User: A phenylalanine sits in a loop near the C-terminus of my target, a DUF4440 domain-containing protein. What does the surface around it want from a 68-residue minibinder?

Target: MESLHEQFLALENSHLAPAARESNFRMAEILDDEFWEFGSSGGICRRSDFDSGYALQEDDFRISRFEAKELGPEAVLTMYTLENRTTGAWSHRSSVWKKRSDGWKLFFHQGTKTDGFKKWE

Starting binder: SREEEIREEIADIRRKIERIDEMLEKKQRQLDGGGGYDPEVVRERMEEYRENREKLVRRLAELEAELS

Predicted starting complex, target first:
């Protein structure tokens, strides 16, 4: 039986990992119909912004300080630090996942920039 | 030594800047080509790259000044 931590760490990695670049299908399966993202540079992306295709990032991302908290039986909050090892950038991230009839979906994601050279591990 | 550490960090930063420039070129081609990518997502990723590049350039200048 997978712990909450293990399950949601895998879900977060599934939309960040380079392997997802080969599967626009995986992004369509992960994103909730009502998805919002506030990007770390201040932009807003909605679910409809991924309808024509997803430009995959080839960067090497590493998750640390990962926490998953149940907000209710069908809602989970994740919080973590993200290192972009390709660029040296660091950010703090949060996501809300919602359980739908066909699985857990990424409902909301936000990135907050932090010091690009400070190690948060 | 201190100097060796600074030179190593400079080399690492230069490599990262080069990778960012490669990614920005790829993203620009995606925008120009109309190849089924959502322009707002591509632009957001490009802005992230530009901001990170700017920080790296500033750090590089600081390190180069320390060696001079």
């Amino acid at each position: 039986m997978e712990s909450l931590h293990e399950q949601f760490l895998a879900l977060e990695n599934s939309h960040l990992a380079p392997a997802a670049r080969e599967s626009n299908f995986r992004m369509a399966e992960i994103l909730d119909d009502e998805f919002w993202e506030f990007g770390s540079s201040g932009g807003i992306c909605r679910r409809s912004d991924f309808d024509s295709g997803y430009a995959l990032q080839e960067d090497d991302f590493r998750i640390s300080r990962f926490e998953a908290k149940e907000l209710g039986p069908e809602a989970v909050l994740t919080m973590y630090t993200l290192e972009n090892r390709t660029t040296g950038a660091w950010s703090h991230r949060s996501s809300v996942w919602k359980k739908r009839s066909d699985g857990w979906k990424l409902f909301f994601h936000q990135g907050t920039k932090t010091d690009g050279f400070k190690k948060w591990e | 030594s201190r100097e060796e550490e600074i030179r190593e960090e400079i080399a690492d930063i230069r490599r990262k800047i080069e990778r960012i420039d490669e990614m920005l070129e790829k993203k620009q081609r995606q925008l120009d080509g109309g190849g089924g990518y959502d322009p707002e997502v591509v632009r957001e990723r490009m802005e992230e790259y530009r901001e990170n590049r700017e920080k790296l350039v500033r750090r590089l200048a600081e390190l180069e000044a320390e060696l001079s």

Expert: None of these binders has been made or assayed; structures and outcomes alike are computed. Two binder helices and their connecting loop meet the target's loops and strands. Each round alters the parent, the best design so far. Residues are the binder's unless I assign them to the target.

User: I'm worried M23R with D38E might wreck binding. Should I be?

Expert: No, binding is predicted to improve, and both carry forward. On helix 1, Met23 only grazes the acidic target pair Glu58 and Asp59, whereas Arg23 forms a salt bridge with the aspartate. In the loop, Glu38 stays near the like charge of target Asp49 but adds a hydrogen bond to target Ser52. Either could explain the gain.

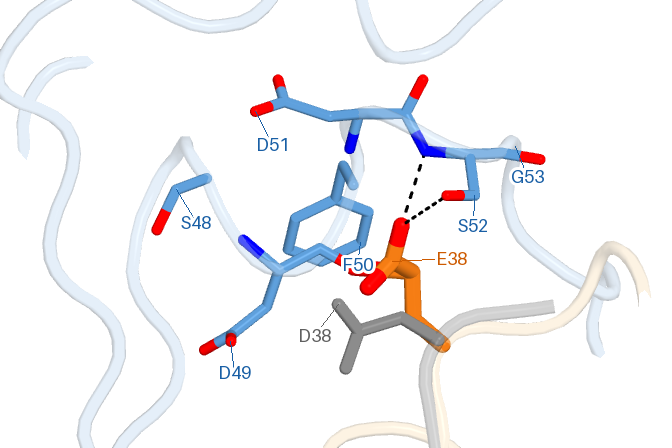
D38E beside target Asp49 and Ser52, with the old side chain gray, the new one orange and target residues blue. Dashes in these pictures mark polar contacts in a single prediction; a bond that most other predictions lack is treated as absent in the text.

User: Do E51Q and N52Y give the target a stronger partner than the parent?

Expert: No, a far weaker one is predicted, so the parent stays. On helix 2, Glu51 pairs with target Lys113 and hydrogen-bonds to target Ser41, while Asn52 bonds to the backbone of target Thr87. The variant cannot be placed reliably. Losing the charge may matter, but neither substitution is isolated.

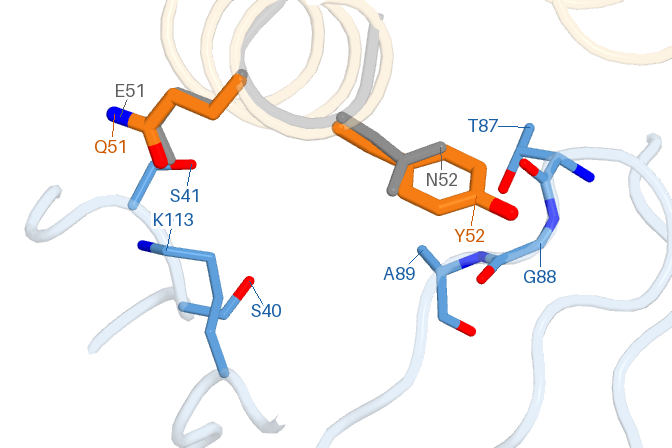
E51Q and N52Y laid onto the parent's pose, near target Ser41, Thr87 and Lys113.

User: Is the N52W variant going to bind worse?

Expert: No, it is predicted to bind far better, and it becomes the parent. Trp52 keeps asparagine's backbone hydrogen bond and extends the packing from target Ala89 to target Thr87, Gly88, Gly116 and Phe117. The broad indole probably covers a patch of small residues and an aromatic ring that asparagine cannot span.

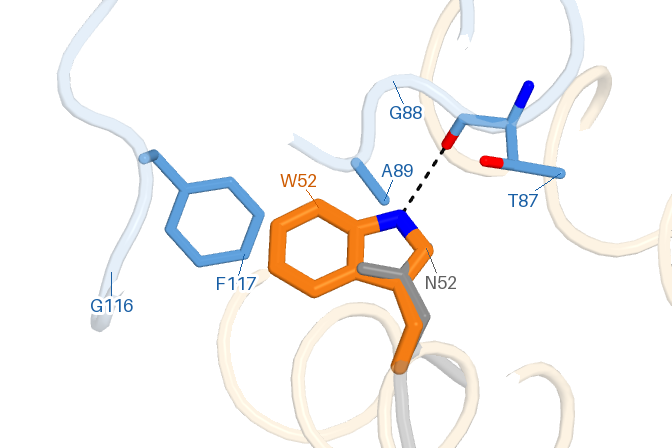
N52W among target Thr87, Gly88, Ala89, Gly116 and Phe117.

User: Do R23M, Q30L, V41M and R59K together improve or spoil binding?

Expert: They spoil predicted binding badly and are dropped. Arg23's salt bridge is forfeited, and two packing residues change: Val41, against target Cys45, Asp49, Phe50 and Tyr54, and Arg59, against target Phe117. Gln30 has little contact to lose. No dependable structure emerges to apportion the damage.

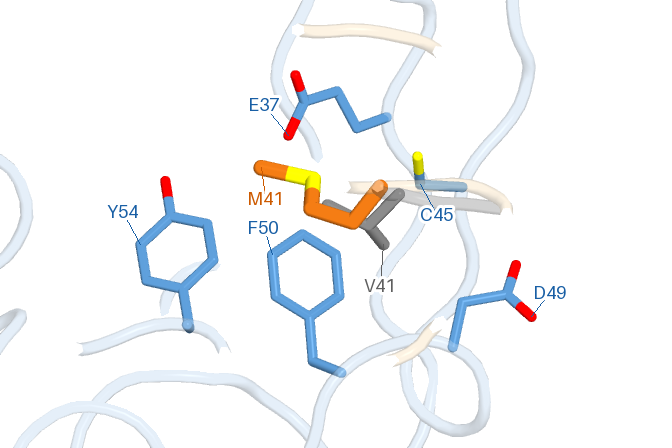
V41M near target Cys45, Asp49, Phe50 and Tyr54.

User: Should I worry that K27R with R45Q might wreck binding?

Expert: No, predicted binding is about unchanged, and the parent stays. Arg27 trades lysine's bond to the backbone of target Ala55 for a salt bridge with target Glu58. Gln45 gives up arginine's bridge to target Glu37 and bonds to the backbone of target Leu56. Gains and losses may cancel.

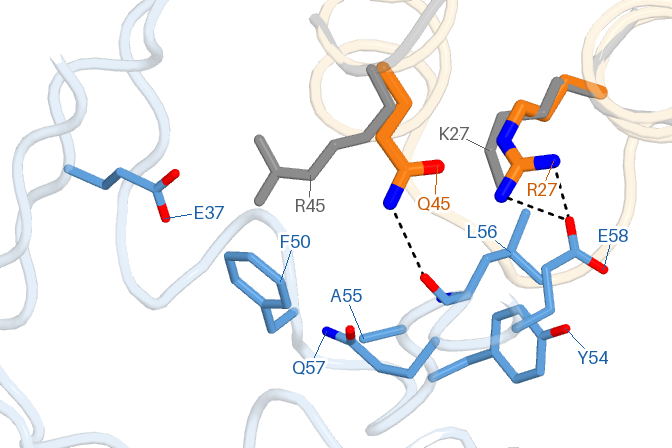
K27R and R45Q with target Glu37, Ala55, Leu56 and Glu58.

User: Would K27V with R45N make a stronger partner?

Expert: No, an equivalent one in the predictions, so neither is kept. Val27 replaces a hydrogen bond with packing against target Tyr54 and Gln57, while the short Asn45 loses the bridge to target Glu37. New contacts from Arg23 and Gln30 may compensate.

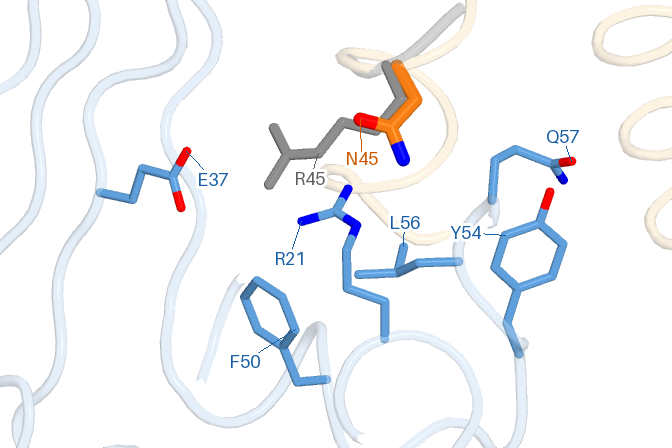
R45N near target Arg21, Glu37 and Leu56.

User: Is K16I going to bind worse?

Expert: Yes, far worse by prediction, and it is discarded. Lys16, on helix 1, rests against target Thr87 and Gly88; with isoleucine, the binder finds no convincing placement. A flexible, charged side chain may suit this spot better, though the contacts don't explain so large a loss.

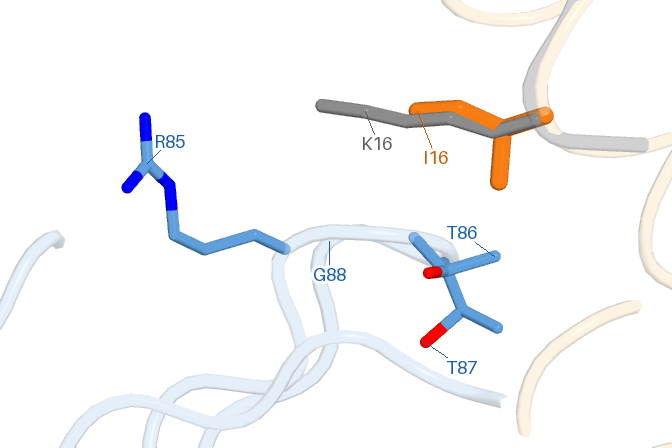
K16I laid onto the parent's pose, beside target Thr87 and Gly88.

User: Does E40N with R45Q tend to help or hurt?

Expert: It is predicted to help, and both join the parent. Glu40 hardly reaches target Asp49, whereas neutral Asn40 hydrogen-bonds to it. Gln45 exchanges the bridge to target Glu37 for a bond to the backbone of target Ala55. An amide plausibly suits an acidic neighbor better than another acid does, but E40N is never tried alone.

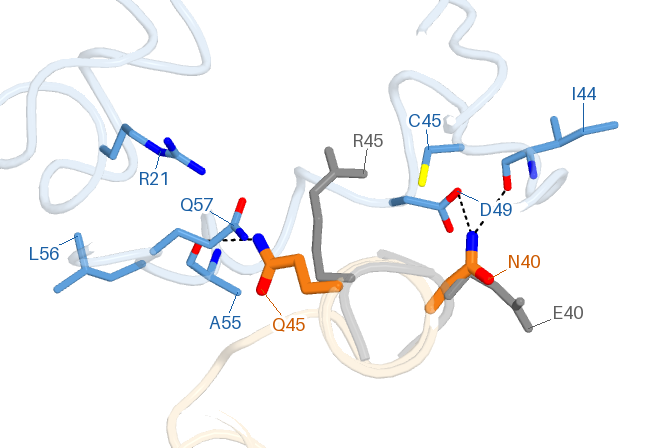
E40N and R45Q with target Asp49, Ala55 and Gln57.

User: I'm worried about going back with E38D. Should I be?

Expert: Yes, binding is predicted to worsen sharply, so Glu38 stays. Glutamate lies against target Asp49 and Phe50 and hydrogen-bonds to target Ser52; aspartate merely brushes target Ser52 and Gly53. Helix 2 also loses contacts with target Ser41. The charge is identical, so the extra reach probably matters.

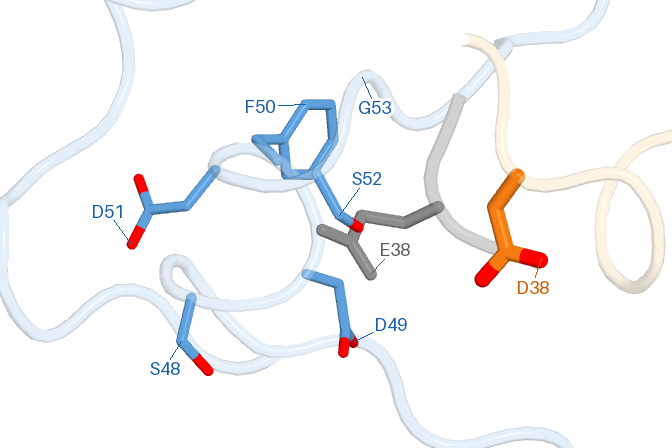
E38D beside target Asp49, Phe50, Ser52 and Gly53.

User: Do K16L and V41N give the target a stronger partner?

Expert: No, a weaker one is expected, and the parent stands. Leu16 touches the same residues as lysine. Asn41 abandons valine's packing against target Asp49 and Phe50 for a bond to the backbone of target Ala55. That may be a poor trade, although losing Lys16 could also contribute.

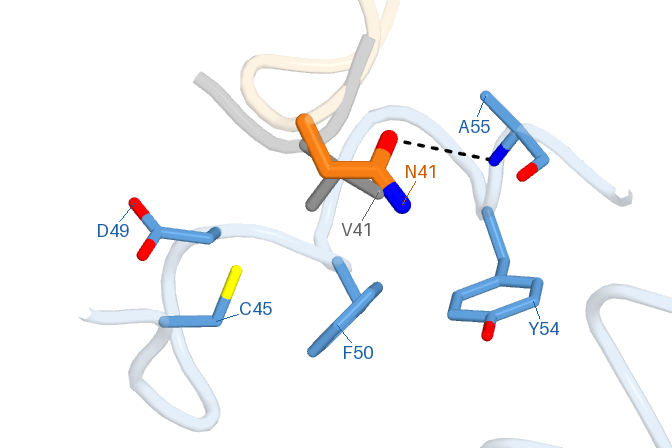
V41N near target Asp49, Phe50 and Ala55.

User: Will the variant with R19W, G36S, Y37A and Y49I bind worse?

Expert: Yes, predicted binding is far worse, and none is kept. Isoleucine cannot make Tyr49's hydrogen bonds to target Gln57 and Asp59, and alanine lacks the ring Tyr37 lays against target Tyr54 and Ala55. Arg19, against target Thr86, and the flexible Gly36 change too. The variant's placement is uncertain, and so is the cause.

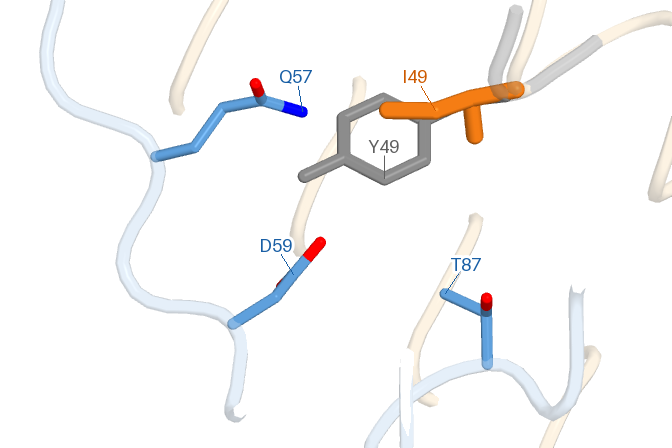
Y49I laid onto the parent's pose, near target Gln57, Asp59 and Thr87.

User: Does R23K with E51K improve or spoil binding?

Expert: It is predicted to spoil it severely, so both are dropped. The parent's Arg23 and Glu51 pair with target Asp59 and Lys113, respectively. No trustworthy complex emerges, but Lys51 would face another lysine, plausibly turning attraction into repulsion.

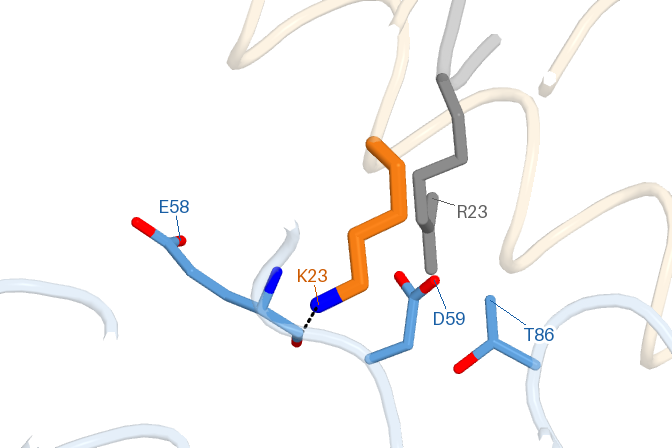
R23K near target Glu58, Asp59 and Thr86.

User: Should I fear for binding with R19Y and R23N?

Expert: Yes, a large loss is predicted, and the parent stays. Arg19 leans on target Thr86, and Arg23 offers target Asp59 a charge that short, neutral asparagine lacks. That missing bridge is a plausible cause, though the variant has no reliable structure.

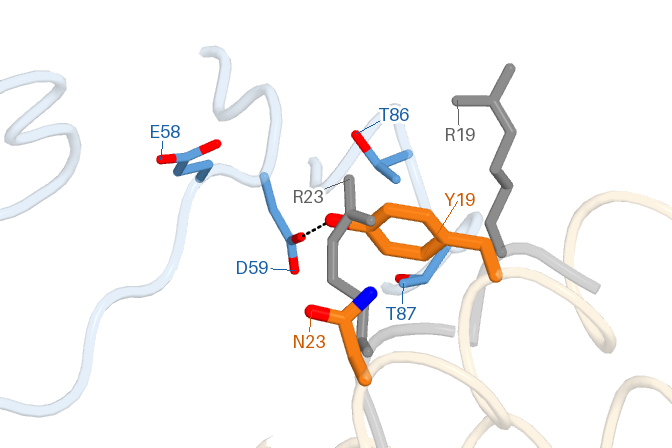
R19Y and R23N with target Asp59 and Thr86.

User: Would E38R with L56A make a stronger partner?

Expert: No, the prediction is far weaker, and neither carries forward. Arg38 only skims target Asp49 despite the opposite charge, and loses glutamate's bonds to target Ser52. Ala56 scarcely reaches target Phe117, where leucine packs. Trp52 also loses its hold on target Thr87 and Gly88, suggesting a wider shift.

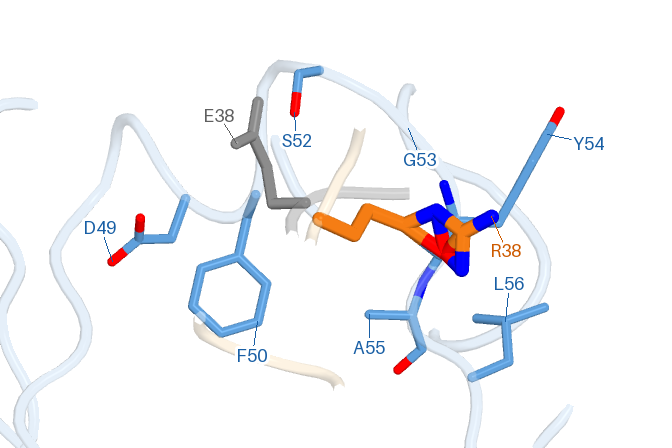
E38R near target Asp49, Phe50 and Ser52.

User: Is the variant with K26L, K27R, Q30R and E47T going to bind worse?

Expert: No, better by prediction, and all four are kept. Leu26 gives up lysine's bridge to target Glu58 and settles against target Leu56. Arg27 takes over that bridge and packs against the same leucine, retaining the bond to its backbone. Arg30 makes no lasting contact, and Thr47 largely withdraws from target Ser41. Covering the leucine while preserving a charge pair may explain the gain.

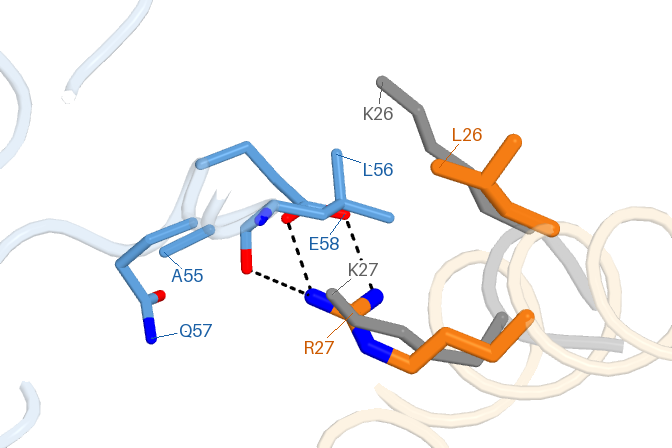
K26L and K27R beside target Leu56 and Glu58.

User: Does R23Q with E38D tend to improve or spoil binding?

Expert: It spoils predicted binding greatly, so the parent stands. Gln23 loses the bridge to target Asp59, and Leu26, Arg27 and Gln45 lose contacts too. Asp38 keeps glutamate's packing and even gains bonds to target Ser52, so those bonds alone seem insufficient.

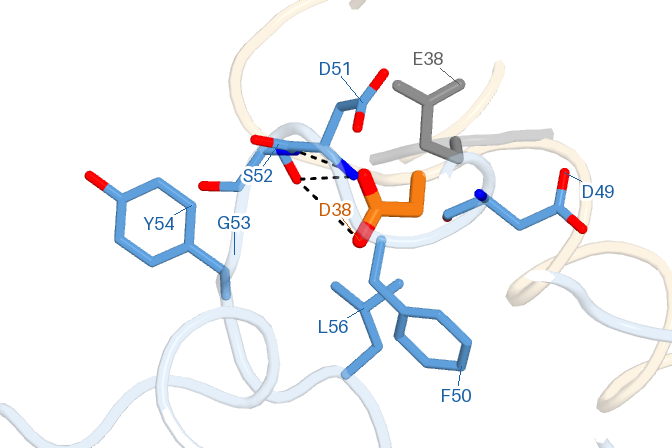
E38D with target Asp49, Phe50 and Ser52.

User: Which design comes out best?

Expert: The one carrying M23R, K26L, K27R, Q30R, D38E, E40N, R45Q, E47T and N52W. It is predicted to bind far better than the start, with a confidently modelled interface.

Final binder: SREEEIREEIADIRRKIERIDERLELRQRRLDGGGGYEPNVVREQMTEYREWREKLVRRLAELEAELS

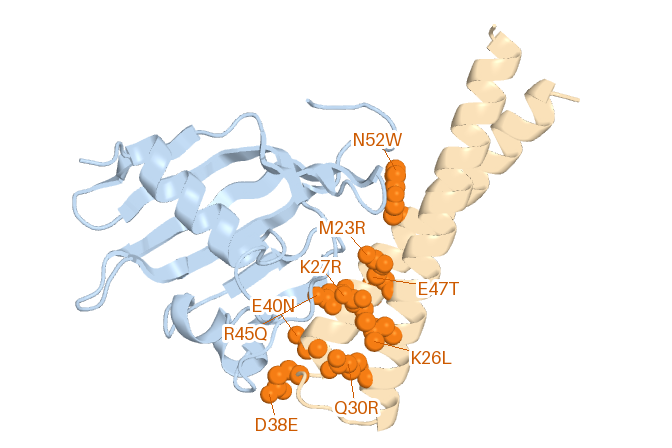
The final complex, with the target pale blue, the binder pale orange and side chains that differ from the start as orange spheres.

User: So what does this target want?

Expert: The predictions most clearly favor a broad aromatic, Trp52, between target Thr87 and Phe117, along with Glu38 over the shorter aspartate and Lys16 over isoleucine. Single substitutions support each.

On evidence from combined substitutions, they favor Arg23 and Arg27 facing target Asp59 and Glu58, and acidic Glu51 facing target Lys113. They also favor nonpolar Leu26 and Val41 against target Leu56 and Phe50, and hydrogen bonds from Asn40 and Tyr49 to the target's aspartates. Positions 27 and 45 appear fairly tolerant.

They argue against replacing Arg23, neutralizing or reversing Glu51, making position 16 hydrophobic, or putting arginine at 38 simply because an acid lies nearby.